User: The target is a DUF4176 domain-containing protein from Fibrobacter.

Target sequence: MINGNYVEFLDNLNYGEEMYLKYKGKIYFVEGWHETKDPSKYFMCCFLVKGETEGQDKEYLWKTYKASLSECAQEFLEQPIFEGKKLPEIEREVEWVDDELG

Starting nanobody sequence: EVQLVESGGGLVQAGGSLRLFCAASGFTVSYHRMAWLRQAPGKRREWVATIFVDGTIQYADSVKDRFTISRDNAKNTVSLQMNSLKPEDTAIYFCARPKYFINPDQPIVAYYWGQGTQVTVSS

Structure prediction before any mutation:
């Protein structure tokens, strides 16, 4: 469980919240939003935090466009991007970290 | 304590330019999505622009191609460059750290708001 808060994490994921996850010494960032240029399209992405996040070309571990954030979130959970594993498989080893970056 | 403090507002003639600044303390702006919103007299607060963590930028149609949002990590600030200003751009401009993504059909919710800076565009 992500710091004992996996259900809350999943809820925030469906809202496209900005979330920082630490796993095996790496920090992952996940976020989702509505594409304003296409009202039927939602975006979600995950990438490794490499210090500065502004102005860098993104090397996404994964990204998707779907008709809803819930569909984006469902796809996110199936991605083997956490050292080759899916988040549900390893969430008990994952730390949900907001305050360490703020 | 988190604070957002807007500055750079003022009176300008139509066709002119202004640059707004939002100074943040208590958190790092580059780790969060940041937005500008505005409120004209007698109107509800309107979304203007968002900059996301990955650097993706979105603008309201009414300001597209005239306004530019940017951030400066060294100064921990977000800026809004406003060009080709029109009388209808007259409003109090707010800097915010949004809680949810901005949806025109939904009330705007933010973790933190600034107190706003007045922009007045005379014809």

Advisor: All structures and outcomes here are computed predictions, untested by experiment.

User: The first round makes S30→R and I102→L in the nanobody. The backbone of S30, in CDR1, hydrogen-bonds to target T53, while I102, in CDR3, has no steady partner. What happens?

Advisor: Predicted binding is improved, and this becomes the template for further substitutions. R30 hydrogen-bonds to the backbone of target G51 and E52 and lies against E52 and E54. L102 meets target Y15, and its backbone bonds to Y42. A positive charge beside acidic residues and added hydrophobic contact could both help.

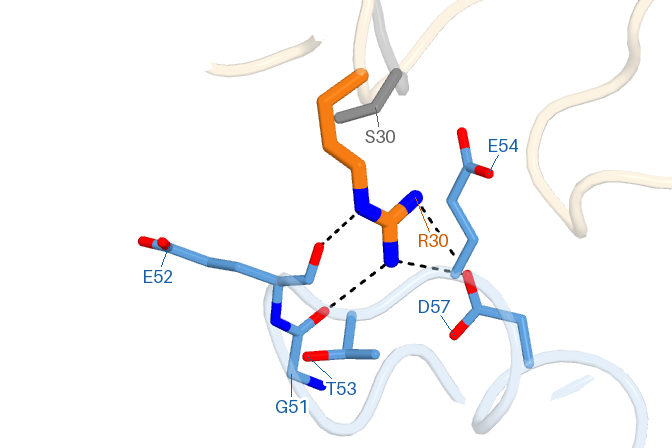
S30→R near target G51, E52 and E54, with the old side chain gray, the new one orange and target residues blue. These views use one predicted model apiece and draw its polar contacts as dashes; the discussion ignores those that don't recur across predictions.

User: What about H32→S with Q58→E? H32 rests on target D99, while Q58, in CDR2, hydrogen-bonds to target W33 and H34 and touches T36.

Advisor: The pair scores far below the template. No reliable pose emerges, so contacts cannot explain it, though an added negative charge may suit this acidic target poorly.

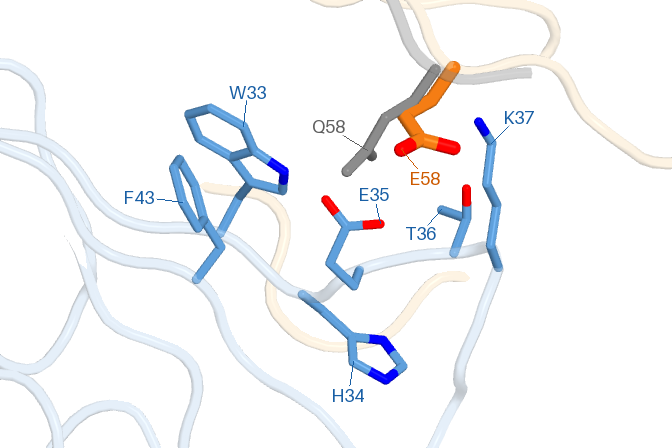
Q58→E with target W33, H34 and T36.

User: And Y31→R with N103→D? Y31 lies against target Y20 and L101, and N103 grazes target Y42.

Advisor: Predicted binding is essentially unchanged, so the template stays. R31 keeps a backbone hydrogen bond to target Y20 and trades L101 for a bond to the G51 backbone, perhaps an even exchange. D103 only brushes target H34.

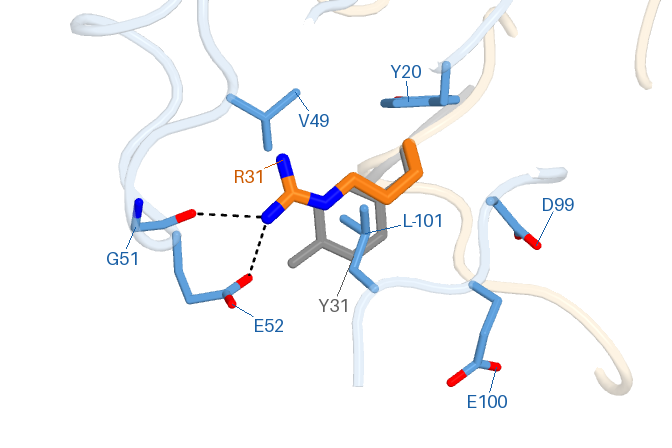
Y31→R beside target Y20, G51 and L101.

User: Suppose Y31→R, beside target Y20, comes instead with T28→S, where the threonine has no steady contact?

Advisor: That scores level with the template and is not kept. R31 still holds target Y20, and S28 scarcely reaches target E100. Either side chain at 31 seems to support the backbone bond.

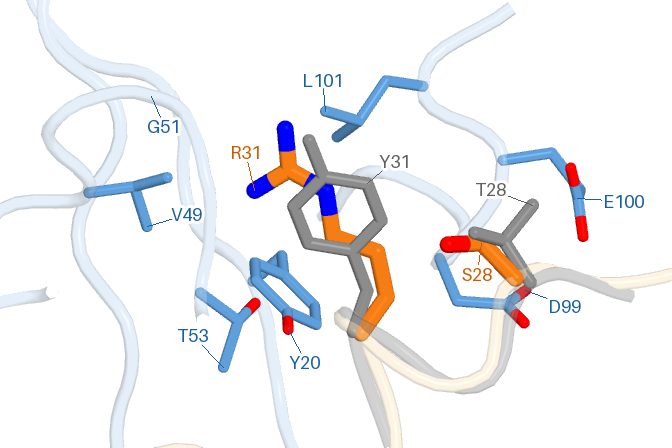
Y31→R and T28→S near target Y20 and E100.

User: What if Y31→R, at that same site, is paired with P107→D? This CDR3 proline has no lasting target contact.

Advisor: The modelled interface improves, giving a new template. R31 bonds to target Y20 and G51, and binder N103 gains a hydrogen bond to target Y42. D107 finds no steady partner, so the contacts leave the gain largely unexplained. An effect on loop shape is possible.

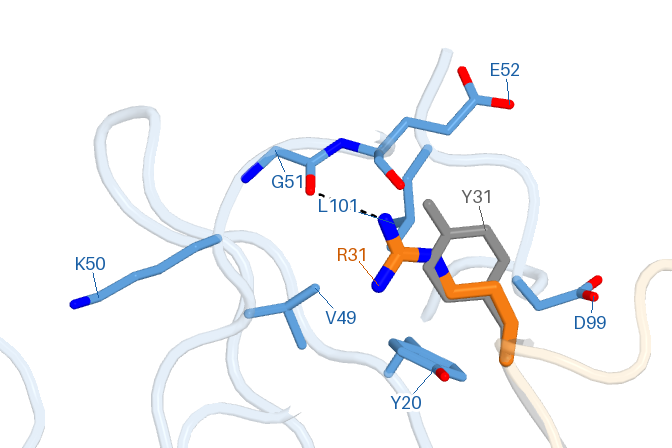
Y31→R among target Y20, G51 and E52.

User: Next come F52→K and D54→L in CDR2. F52 sits against target E31, W33 and F43, while D54 touches target F47 and hydrogen-bonds to Y60.

Advisor: Predicted binding is sharply reduced. K52 retains only target W33, and L54 touches target F47, D57 and Y60 without the hydrogen bond. Losing either aromatic packing or that polar link could be responsible.

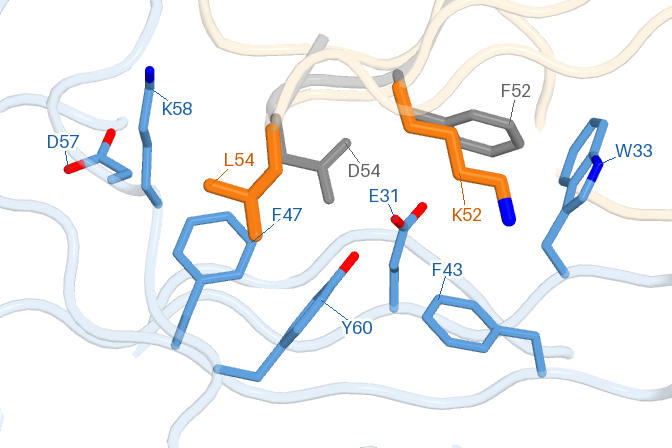
D54→L and F52→K with target W33, F47 and Y60.

User: How do R31→Y and R33→Y fare? R31 bonds to target Y20 and G51. R33 forms a salt bridge with target E31 and hydrogen bonds with G16, E18 and G32.

Advisor: The calculation strongly disfavors them. The pose shifts, with Y31 against target F47, V49, K50 and E100, and Y33 against target E17, E18 and E31 without the salt bridge. Earlier templates accommodate Y31, which casts suspicion on the rigid ring at 33.

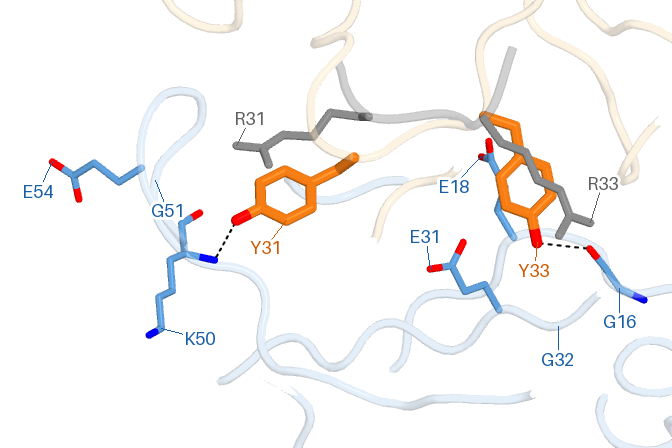
R31→Y and R33→Y near target E18, E31 and K50.

User: Consider R30→K with F52→K. In this template R30 only skims target E52 and T53, while F52 contacts target E31, W33 and F43.

Advisor: This scores below the template, even though K30 forms a salt bridge with target E52 and K52 forms one with target E31. The new charge pairs may not repay the lost packing against target W33 and F43.

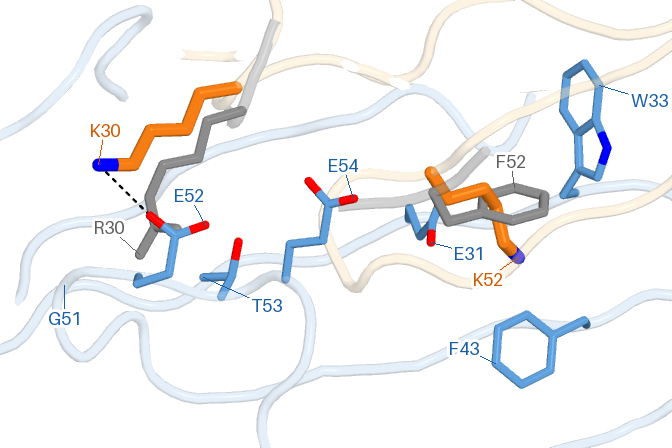
F52→K and R30→K with target E31, W33 and E52.

User: What of Q58→H and Y100→V? Q58 hydrogen-bonds to target W33 and H34, and Y100 lies on target Y15 and E17.

Advisor: The modelled interface deteriorates. H58 loses those bonds, and V100 hardly reaches target Y15. Both sites loosen, so either could account for the decline.

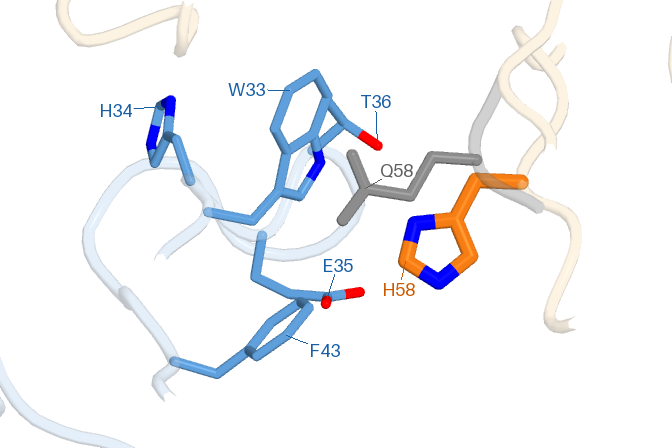
Q58→H beside target W33, H34 and T36.

User: This round makes R33→M and M34→T in CDR1. R33 pairs with target E31 and bonds to G16, E18 and G32, whereas M34 has no steady target contact.

Advisor: The pair scores above the template and is carried forward. M33 gives up the salt bridge but keeps its packing and backbone bond with target E18, while T34 gains no partner. Binder H32 now bonds to target E18, and R30 pairs with target D57. A flexible, uncharged side chain may be cheaper to bury here, although T34 could also act by adjusting the loop.

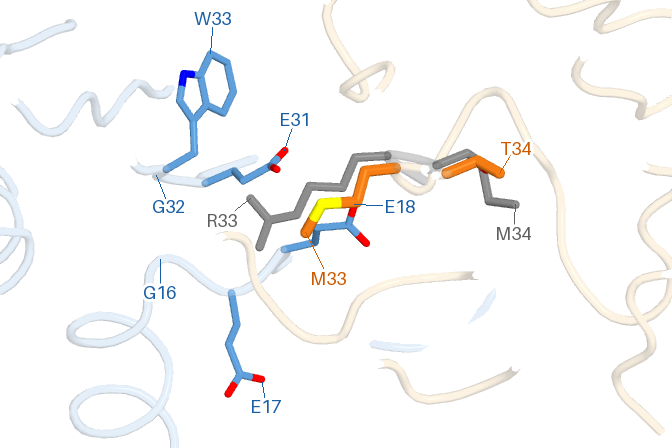
R33→M and M34→T near target E18, E31 and W33.

User: And R31→Y with D54→T? R31 rests on target Y20, while D54 touches target F47, D57 and K58 and bonds to Y60.

Advisor: Predicted binding is greatly reduced. Y31 preserves the contacts with target Y20, but T54 keeps only target F47. As with leucine at 54, the missing bond to target Y60 is a plausible cause, though neither substitution is tested alone.

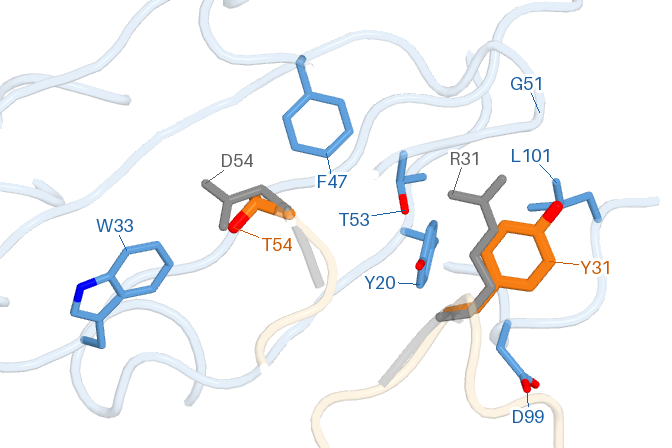
R31→Y and D54→T with target Y20 and F47.

User: What follows from M33→H and K99→N? M33 lies against target E18, and K99 against target E17.

Advisor: The design falls far below the template, and its placement is too uncertain to read contacts. A ring at 33 may again fit badly, or the lysine's charge may be missed beside target E17.

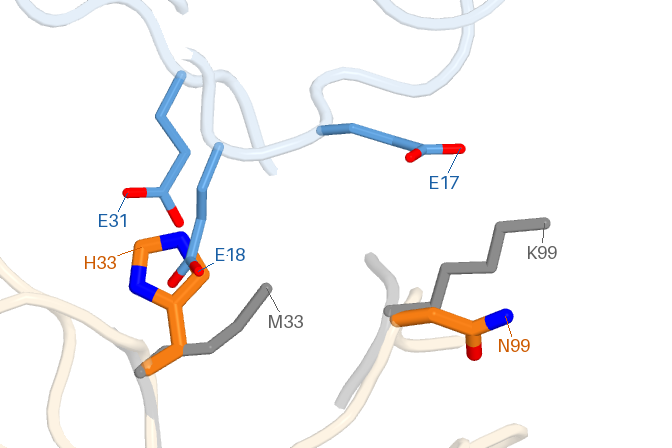
M33→H and K99→N laid onto the template's pose, near target E17, E18 and E31.

User: How about V53→I with L102→D? V53 touches target F29, and L102 touches target Y15 and L69.

Advisor: They are heavily disfavored, with no dependable pose to inspect. Chemically, aspartate is a poor match for a hydrophobic patch, and isoleucine might crowd target F29.

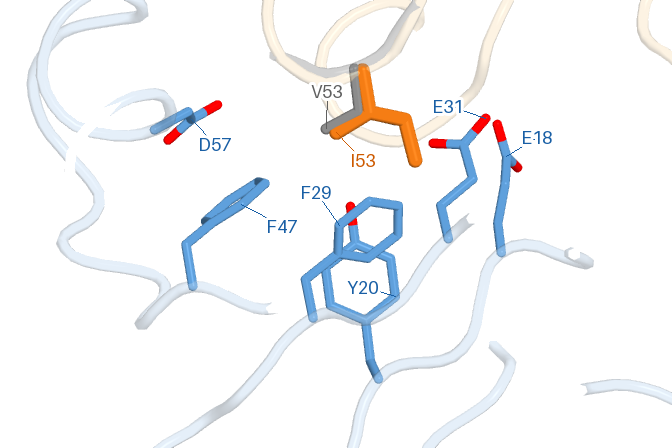
V53→I overlaid on the template's pose, beside target Y20, F29 and F47.

User: Take V53→A with G55→S instead. V53 sits on target F29, and G55 has no steady partner.

Advisor: The modelled interface deteriorates badly. A53 still meets target F29 and S55 grazes target E54, but the pose shifts. The CDR2 loop may depend on valine's bulk or glycine's backbone freedom.

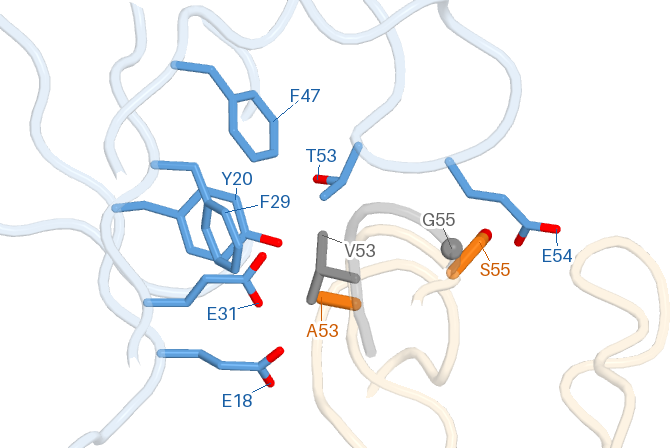
V53→A and G55→S near target F29 and E54.

User: What do F52→Y and F101→L do? Both phenylalanines contact target W33, and F101 also touches target T36 and shares a backbone hydrogen bond with H34.

Advisor: Predicted binding drops steeply. Y52 stays on target W33, but L101 makes only glancing contact, and neighboring L102 loses target Y15 and L69. This suggests that F101 seats the CDR3 loop, although the hydroxyl added at 52 may also cost something.

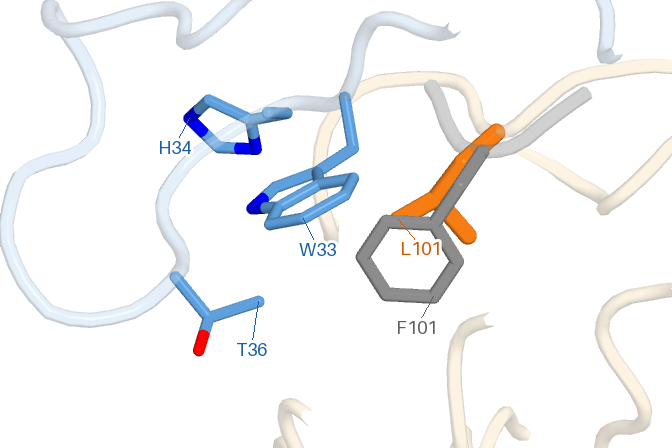
F101→L with target W33, H34 and T36.

User: And Y100→H with Y111→F? Y100 lies on target Y15 and E17, and Y111 hydrogen-bonds to that same glutamate.

Advisor: Predicted binding is about the same, and the template stands. H100 keeps both contacts, while F111 loses the hydrogen bond. Binder K99 gains a salt bridge to target E17, which may compensate.

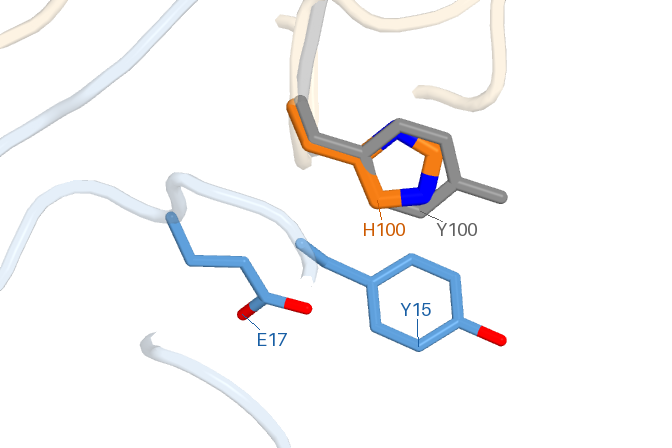
Y100→H beside target Y15 and E17.

User: Which design comes out best overall?

Advisor: The one carrying S30→R, Y31→R, R33→M, M34→T, I102→L and P107→D. It scores far above the start, with a confidently predicted interface.

Final sequence: EVQLVESGGGLVQAGGSLRLFCAASGFTVRRHMTAWLRQAPGKRREWVATIFVDGTIQYADSVKDRFTISRDNAKNTVSLQMNSLKPEDTAIYFCARPKYFLNPDQDIVAYYWGQGTQVTVSS

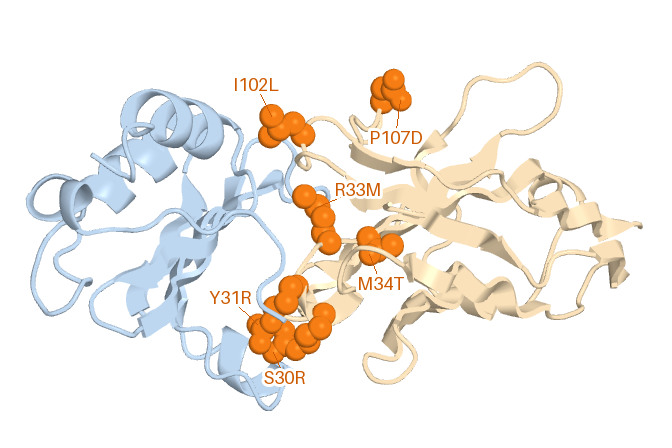
The final complex, with the target pale blue, the binder pale orange and side chains that differ from the start as orange spheres.

User: So what does this target want from a binder?

Advisor: Substitutions come in pairs throughout, so preferences at single positions are inferences. The predictions favor hydrophobic packing from binder F52 and F101 on target W33, V53 on target F29, and L102 on target Y15 and L69. Around these, they favor hydrogen bonds from D54 to target Y60 and from Q58 to target H34, arginine at 30 near target E54 and D57, and backbone bonds from 31 and 33 to target Y20 and E18. Flexible methionine suits position 33, and either tyrosine or histidine serves at 100.

They argue against rings at 33, lysine at 52, smaller aliphatic residues at 100 or 101, acids at 58 or 102, and giving up the hydrogen bond at 54. Extra salt bridges do not reliably improve predicted binding when packing is lost.